The starting design was a 122-residue nanobody (VHH) that sat against the strands of a MoaF-like domain-containing protein, reaching them mainly through CDR2 and CDR3. All structures described here were modeled, and every effect on binding is a computed estimate that has not been tested by experiment.

Target sequence: MNASTRRPPFAGKTFEVRYDGLTALNAYDEDGRHMRYAITDGPYAGATGEVEYTWQPVAADTYAIAWQEADRATVVHIDDFAAGTSRTFFTAASLDFHRLDGSLRAV

Starting nanobody: ELQLVESGGGLVQAGGSLTVSCAASGRTISGNPVAWSRQAPGKERELVAGIWFKDIKTYADTVKGRFTISRDNAKNTLYLQMNSLKPEDTAMYYCAASPPPRPLFSSERQYWGQGTQVTVSG

Folding the sequences together gives this model.
Amino acid sequence: MNASTRRPPFAGKTFEVRYDGLTALNAYDEDGRHMRYAITDGPYAGATGEVEYTWQPVAADTYAIAWQEADRATVVHIDDFAAGTSRTFFTAASLDFHRLDGSLRAV
Amino acid sequence: ELQLVESGGGLVQAGGSLTVSCAASGRTISGNPVAWSRQAPGKERELVAGIWFKDIKTYADTVKGRFTISRDNAKNTLYLQMNSLKPEDTAMYYCAASPPPRPLFSSERQYWGQGTQVTVSG
């Protein structure tokens, strides 16, 4: 399936996501394909990275946003930009599975 | 290759002020995350302050209101102004800069300076 050539509405914007024990900034590039993140609070505070993501609308103002880290850890966000909520499914390279629920806001 | 050199540390009395600097060379720090961390003897290194995307600044709770992080892009230099210093601020202070680790939880390639010692007496 050819990915949409349209930018997602969150392209070019930066969001703070807050989960229990983890706060991050997700900066979506203008190109609609790359995102840079920084962990600002929690055990991994100070960590940064850059990923190529895919995305799909799943409801009004709600998007599935998914990527794979270089070590094959797999991340899927379900983000409701209107309600300001984020649910993340994270499978670590070790295959440990985590669910994170939290908030999302534009910064 | 990015190189970071901290300076400006020293001995200061409690209640005093000090600015530490981190000169970067080899690559610009403009537009990339930068941070100050510190490590006291026998303790783990902890994040003190950072400048992130969109110049968002965050501070550890223990230093909020007392410390100010800033960056001079023209001089490729990161600063930490420390006011109202306390003995518990005694630590080796390190600056850190990108590029980010790959993957997210890899600790493989962080750029650190050699550190500058801050000692707060009294």
């Amino acid at each position: 399936m050819n990915a949409s050539t349209r930018r997602p509405p969150f392209a070019g914007k930066t969001f703070e996501v807050r989960y229990d024990g983890l706060t991050a900034l997700n900066a979506y590039d203008e190109d609609g394909r790359h995102m840079r993140y920084a962990i600002t609070d929690g055990p991994y505070a100070g960590a940064t990275g850059e990923v190529e993501y895919t995305w799909q609308p799943v409801a009004a103002d709600t998007y599935a946003i998914a990527w794979q880290e270089a070590d094959r850890a797999t991340v899927v966000h379900i983000d409701d930009f209107a309600a300001g909520t984020s649910r993340t499914f994270f499978t670590a390279a070790s295959l440990d599975f985590h669910r994170l629920d939290g908030s999302l806001r534009a910064v | 290759e990015l190189q970071l050199v901290e300076s400006g540390g020293g001995l200061v009395q409690a209640g005093g002020s000090l600015t530490v600097s981190c000169a970067a060379s080899g690559r610009t720090i403009s537009g990339n995350p930068v941070a100050w961390s510190r490590q006291a003897p026998g303790k783990e290194r902890e994040l003190v302050a950072g400048i992130w995307f969109k110049d968002i600044k965050t501070y550890a709770d223990t230093v909020k209101g007392r410390f100010t992080i800033s960056r001079d892009n023209a001089k490729n230099t990161l600063y930490l102004q420390m006011n109202s210093l306390k003995p518990e601020d005694t630590a080796m202070y390190y600056c850190a800069a990108s590029p980010p680790p790959r993957p997210l939880f890899s600790s493989e390639r962080q750029y650190w300076g050699q550190g500058t010692q801050v000692t707060v007496s009294g």

Residues are numbered sequentially along each chain, not by an antibody scheme. In CDR2, Trp52 lay across the target's Leu25, Ala38 and Thr40, while Phe53 covered its Ala27, Arg36, Tyr37 and Ala38. Lys54 and Ile56 extended this patch to target Thr14 and Val107, and framework Leu47 rested on target Ala45. In CDR3, Pro103, Leu104 and Phe105 met a surface formed by the target's Tyr37, Ile39, Tyr44, Glu69, Asp71 and Phe90. Each candidate was made by swapping nanobody residues in the running best, initially this design, and was compared with it.

Trp52Gln/Phe53Tyr/Leu104Tyr was predicted to be severely damaging. The candidate could not be placed reliably on the target, so its new contacts are unknown. It gave up the broad tryptophan ring, added a hydroxyl to Phe53 and enlarged a leucine that had fitted against target Tyr37, Ile39 and Glu69. Any of these could have contributed.

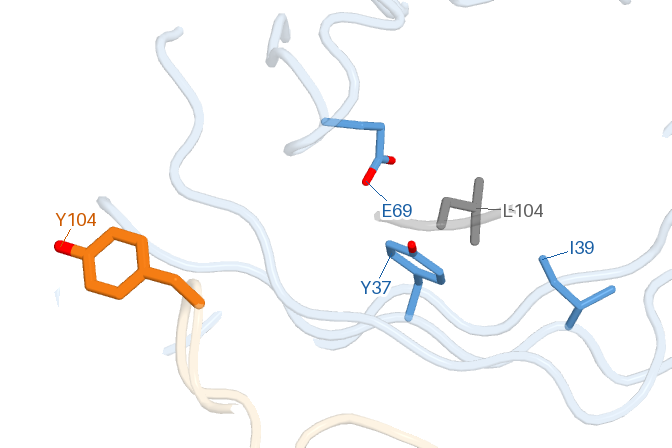
Leu104Tyr overlaid on the earlier pose near target Tyr37, Ile39 and Glu69, with the old side chain gray, the new one orange and target residues blue. In every panel, a dashed line is a polar contact in that particular model; only those that persist from model to model count as bonds in the text.

Trp52Thr/Phe53Tyr came out far behind in the prediction, with no dependable binding arrangement. CDR3 was unchanged, so altering the two CDR2 aromatics was enough to unsettle the model. Threonine is probably too small to cover target Leu25, Ala38 and Thr40 as tryptophan had, although the tyrosine's share was not separated.

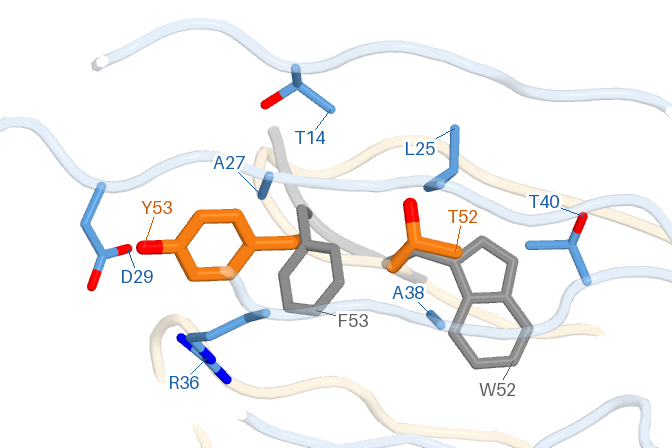
Trp52Thr/Phe53Tyr overlaid on the earlier pose, with target residues including Leu25, Ala27, Arg36 and Ala38.

With Lys54Ile/Phe105Tyr, predicted affinity was much lower and the pose became uncertain. Lys54 had leaned on target Thr14 and hydrogen-bonded to the backbone of target Val107, a bond an isoleucine side chain cannot make. Phe105 had met the target's Tyr44 and Phe90, where an added hydroxyl may have been hard to accommodate.

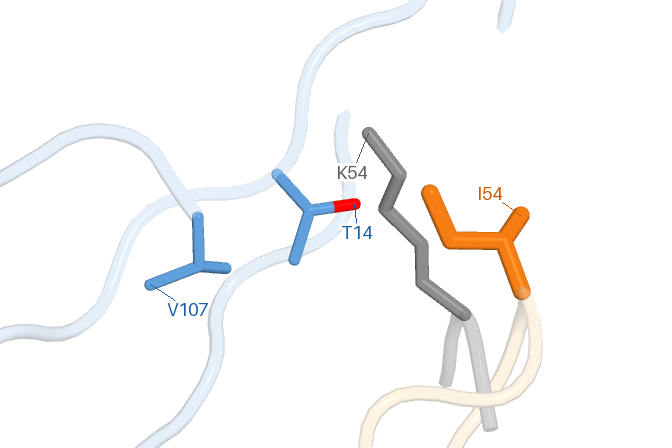
Lys54Ile beside target Thr14 and Val107.

Trp52Leu/Arg102Ile was strongly disfavored by the calculation, and no convincing complex emerged. Arg102 in CDR3 had only grazed target Glu50, whereas Trp52 was central to the CDR2 patch. That made the lost ring the likelier cause, though this pair alone could not establish it.

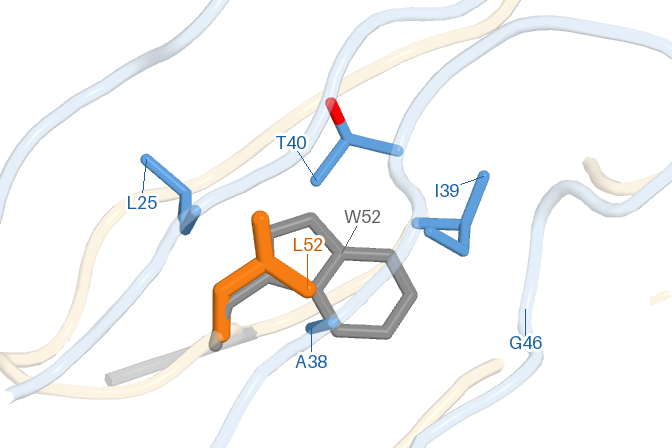
Trp52Leu overlaid on the earlier pose near target Leu25, Ala38 and Thr40.

Pro103Arg/Phe105Gly was predicted to be advantageous and became the running best. Pro103 had touched target Glu69 and Asp71, and Phe105 target Tyr44 and Phe90, yet Arg103 found no steady partner and Gly105 only brushed target Glu50 and Ala70. The nanobody shifted, bringing Ser98 onto target Thr48 and Pro100 onto target Arg36, while Lys54 lost its bond to target Val107. Removing a proline and adding a glycine both loosen a backbone, which may have let CDR3 settle differently.

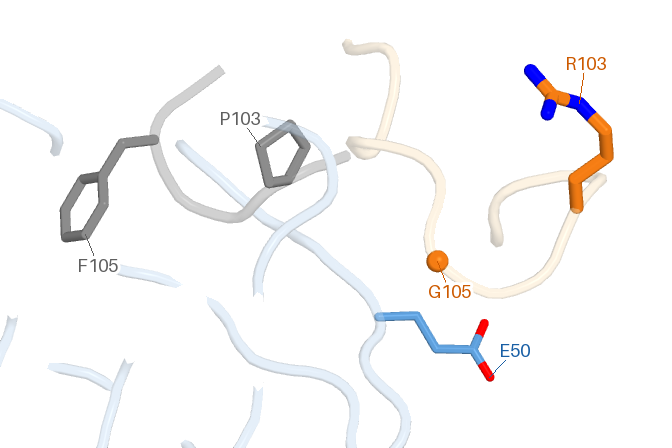
Pro103Arg/Phe105Gly near target Glu50, with the old binder overlaid on the new pose.

Phe53Asp lowered predicted affinity. The aspartate formed a salt bridge with target Arg36 and still touched target Ala27, but the ring's contacts with target Tyr37 and Ala38 disappeared. Nearby contacts rearranged, and Ser98 left target Thr48. A complementary charge apparently did not make up for the broad surface of phenylalanine.

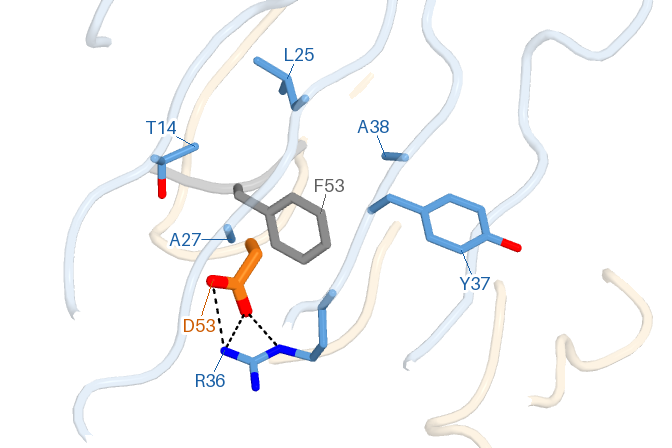
Phe53Asp among target residues including Ala27, Arg36, Tyr37 and Ala38.

Glu108Leu, in CDR3, came out behind in the prediction. Glutamate had rested against target Thr48, while leucine made no lasting contact, and Pro100 also came away from target Arg36. An acidic side chain may suit this polar area, with its threonine and arginine, better than a hydrocarbon does.

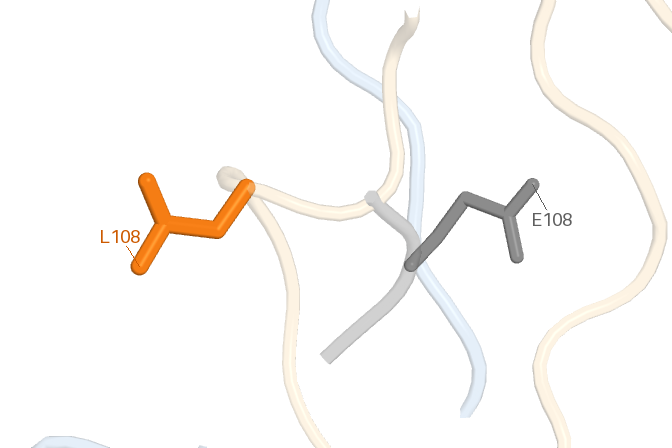
Glu108Leu with the old binder overlaid on the new pose and no target residue near enough to draw.

Leu104Ser was favored by the calculation and was carried forward. Since the shift in pose, Leu104 had been lying against target His34, away from its original partners. Serine had no stable contact at all, so the contacts do not explain the gain. One possibility is that a small polar residue was easier to accommodate in this arrangement of the loop.

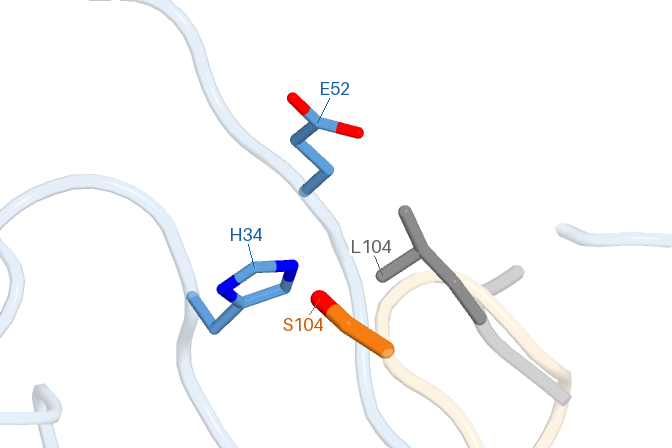
Leu104Ser near target His34 and Glu52.

Ser98Gln/Ser104Leu/Ser106Arg was predicted to be damaging. In the running best, Ser98 hydrogen-bonded to target Thr48 and, through its own backbone, to target Arg36. Glutamine kept only the first of these bonds. Leu104 returned to target His34, and Arg106 just reached target Glu50 where serine had had no partner. The longer CDR3 side chains thus added little, though the loss could not be assigned to any one of them.

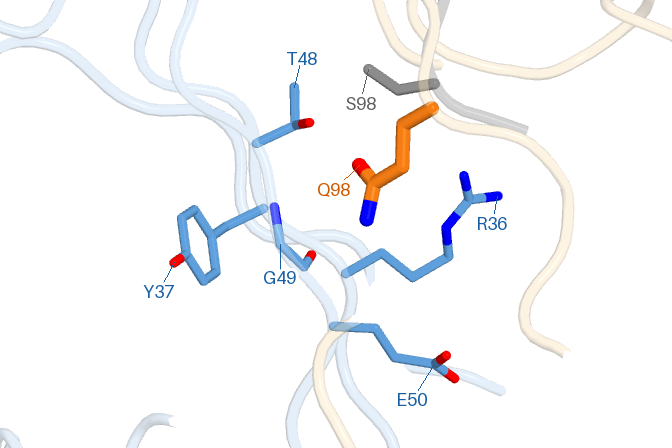
Ser98Gln with target Arg36, Tyr37, Thr48, Gly49 and Glu50.

For Ser104Leu/Ser106Arg, predicted affinity was also lower. Neither serine had engaged the target steadily, and their replacements made only glancing contact, Leu104 with target His34 and Glu50, and Arg106 with the same glutamate. The pair was therefore unfavorable even without Gln98, perhaps because this pose offered neither side chain a proper seat.

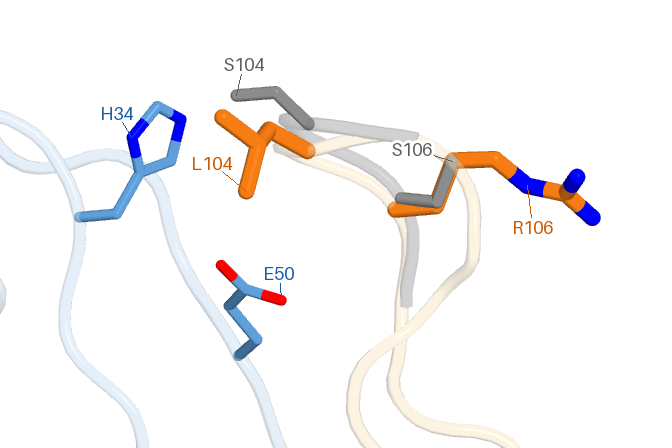
Ser104Leu/Ser106Arg beside target His34 and Glu50.

Thr58Leu/Ser104Arg fell far behind in the prediction. In CDR2, Leu58 pressed on target Thr40, which threonine had only skimmed, and in CDR3, Arg104 reached target His34. Framework Leu47, however, lost its contact with target Gly46. These modest changes do not readily account for so large a setback.

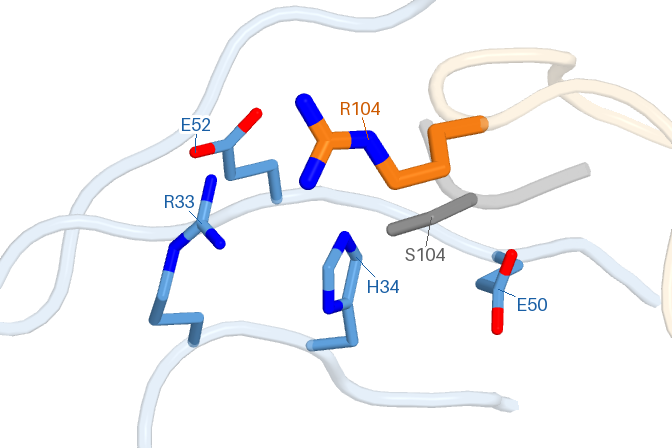
Ser104Arg with target Arg33, His34, Glu50 and Glu52.

Ser98Gln alone was predicted to be tolerated, coming out about level with the running best, which kept its serine. Glutamine retained the hydrogen bond to target Thr48 and traded the bond to target Arg36 for one to the backbone of target Gly49. Ser107 gained a contact with target Ala70, and Gln110 engaged target Ala47 and Thr48. The gains and losses seem to have balanced.

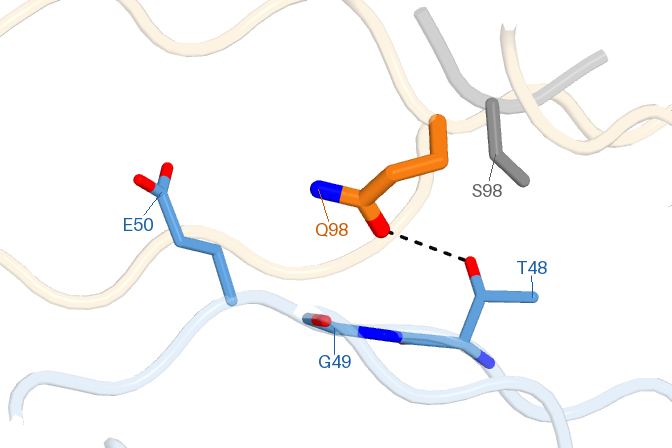
Ser98Gln next to target Thr48, Gly49 and Glu50.

Arg109Phe was heavily disfavored by the calculation. This CDR3 arginine had had no consistent partner, and the new ring settled on target Gly46. The pose shifted, however, and that glycine lost both its contact with the nanobody's Leu47 and its backbone hydrogen bond with the nanobody's Gln110. The ring may have displaced more than it supplied in this version of the loop.

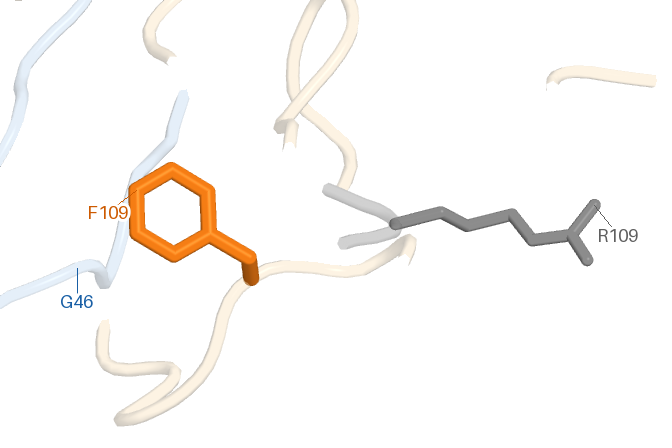
Arg109Phe at target Gly46, with the old binder overlaid on the new pose.

Asn32Tyr/Pro99Ser/Pro100Thr gave lower predicted affinity. All three original residues had faced target Arg36: Asn32 in CDR1 hydrogen-bonded to it, Pro100 lay against it and Pro99 touched it lightly. None of the replacements held on to the target. New contacts from Leu47 and Thr58 to target Thr40, and from Trp52 to target Thr48, evidently did not compensate. Losing both prolines may also have left CDR3 too mobile.

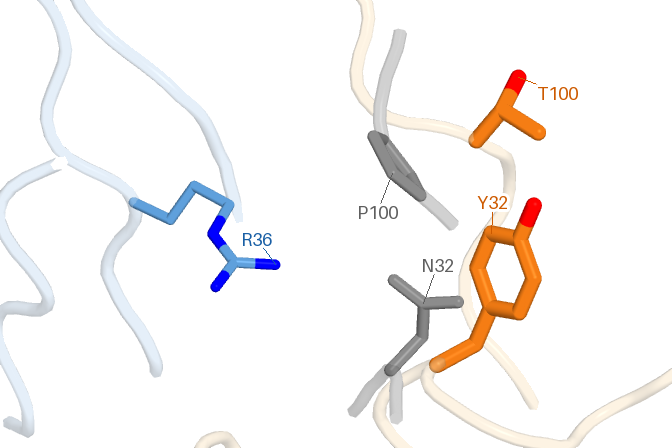
Asn32Tyr and Pro100Thr around target Arg36.

Trp52Thr on its own was predicted to be highly damaging. Without the ring over target Leu25, Ala38 and Thr40, the model found no trustworthy pose. This isolated a swap previously paired with Phe53Tyr and suggested that the CDR2 patch depended on the tryptophan.

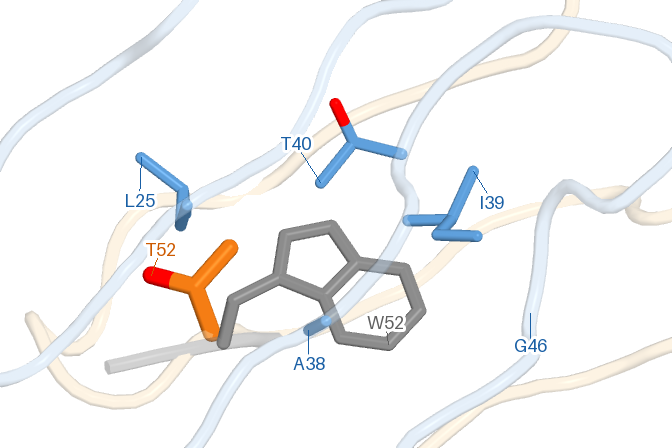
Trp52Thr overlaid on the earlier pose, with target Leu25, Ala38, Ile39, Thr40 and Gly46.

Thr58Asn/Ser98Tyr came out far behind in the prediction and could not be positioned with confidence. Thr58 had been marginal at target Thr40, while Ser98 had bonded to target Arg36 and Thr48. Since flexible glutamine was tolerated at position 98, a rigid ring may have been harder to fit there, but a contribution from Asn58 cannot be excluded.

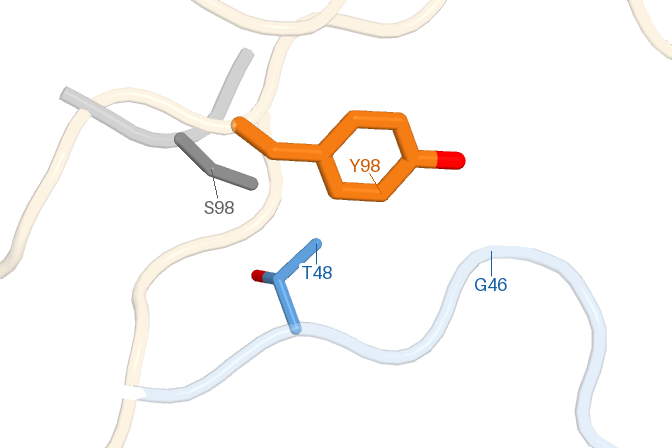
Ser98Tyr near target Gly46 and Thr48.

Ser106Leu/Glu108Phe was disfavored by the calculation. In the running best, Glu108 made a salt bridge with target Arg36 and a hydrogen bond to target Thr48. Phenylalanine spread over the target's Thr48, Gly49 and Glu50 but could form neither polar interaction, and Leu106 scarcely reached that glutamate. Together with Glu108Leu, this suggested a preference for the carboxylate at position 108.

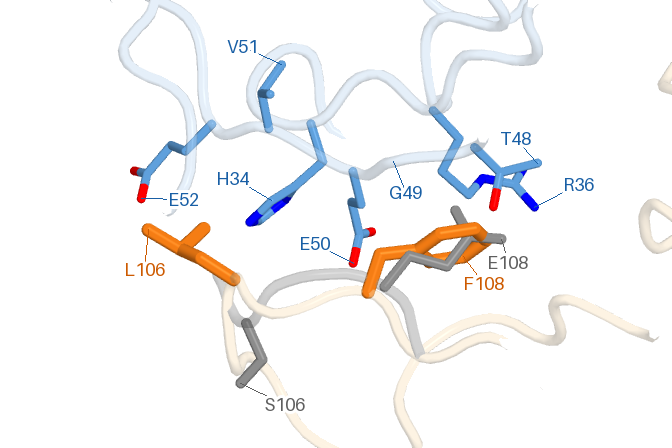
Ser106Leu/Glu108Phe with target residues including Arg36, Thr48, Gly49 and Glu50.

With Trp52Leu alone, predicted affinity was far lower and no reliable pose remained. Leucine is hydrophobic but lacks the wide, flat face that had spanned target Leu25, Ala38 and Thr40. As with threonine, the likely shortcoming was size and shape.

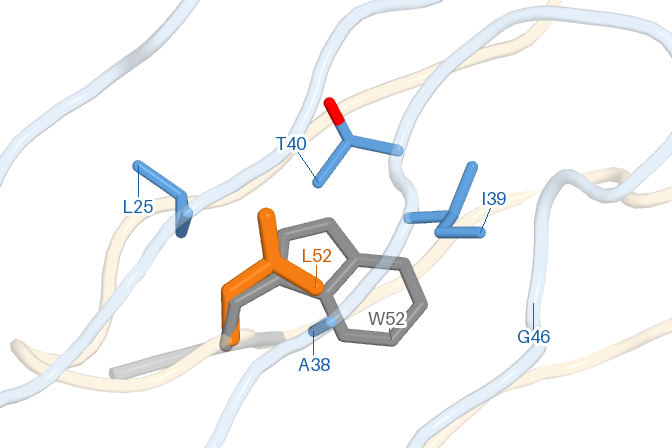
Trp52Leu overlaid on the earlier pose, with target Leu25, Ala38, Ile39, Thr40 and Gly46.

Ser104Leu/Ser106Arg/Arg109Phe came out ahead in the prediction and became the running best. The pose shifted, and three positions that had lacked steady partners all engaged. Leu104 lay along target Glu50, Val51 and Glu52, bonding to Glu50 through its own backbone. Arg106 formed a salt bridge with target Asp71, and Phe109 covered target Gly46. Trp52 extended to target Gly46 and Thr48, although Asn32, Leu47 and Lys54 lost their respective links to target Arg36, Gly46 and Thr14. Both Ser104Leu/Ser106Arg and Arg109Phe had been unfavorable in the same background, so the benefit depended on combining them. Plausibly, the ring promoted a shift that paid off only when the leucine and arginine were there to take up new contacts.

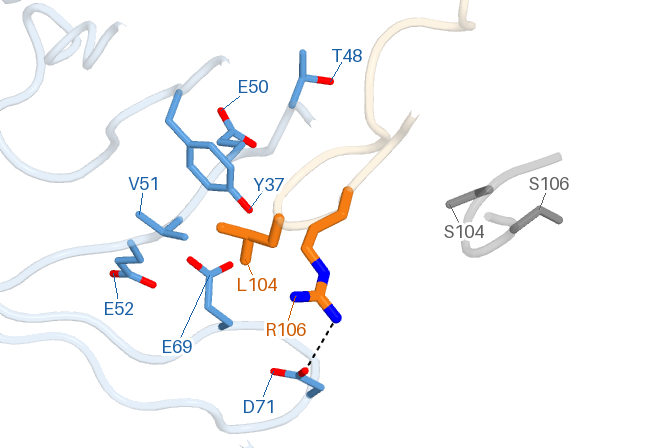
Ser104Leu/Ser106Arg near target Glu50, Val51, Glu52 and Asp71, with the old binder overlaid on the new pose.

That candidate was the best overall, with much higher predicted affinity than the starting design. It differed from the start by Pro103Arg/Phe105Gly/Ser106Arg/Arg109Phe, position 104 having returned to leucine.

Final nanobody: ELQLVESGGGLVQAGGSLTVSCAASGRTISGNPVAWSRQAPGKERELVAGIWFKDIKTYADTVKGRFTISRDNAKNTLYLQMNSLKPEDTAMYYCAASPPPRRLGRSEFQYWGQGTQVTVSG

Its interface was modeled with confidence. Arg103, at first without a partner, now lay against target His34 and formed a salt bridge with target Glu50. Gly105 and Ser107 made backbone-to-backbone hydrogen bonds with target Glu50 and Thr48, respectively. Framework Asp61 paired with target Arg18, though like charges remained close together where Lys64 approached that arginine and Lys54 approached target Arg36.

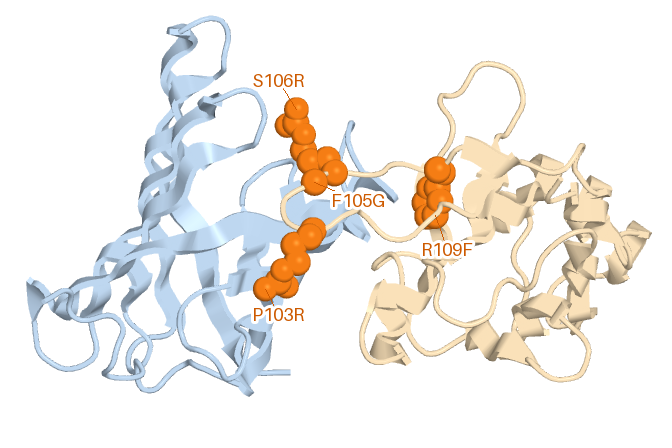
The whole final complex, with the target pale blue, the nanobody pale orange and side chains that differ from the start as orange spheres.

Against this target, the predictions favored two aromatic anchors in CDR2: tryptophan at 52 over the target's Leu25, Ala38 and Thr40, and phenylalanine at 53 over its Ala27 and Arg36 to Ala38. In CDR3, they favored a backbone able to pair with the target strand from Thr48 to Glu50, with glycine at 105 and arginines at 103 and 106 facing target Glu50 and Asp71. Hydrophobic Leu104 and Phe109 completed the surface, but as a set with Arg106. The predictions argued against shrinking Trp52, trading the Phe53 ring for an acid, putting hydrophobic residues in place of Glu108, and adding bulk to CDR3 without the neighboring swaps that let it fit.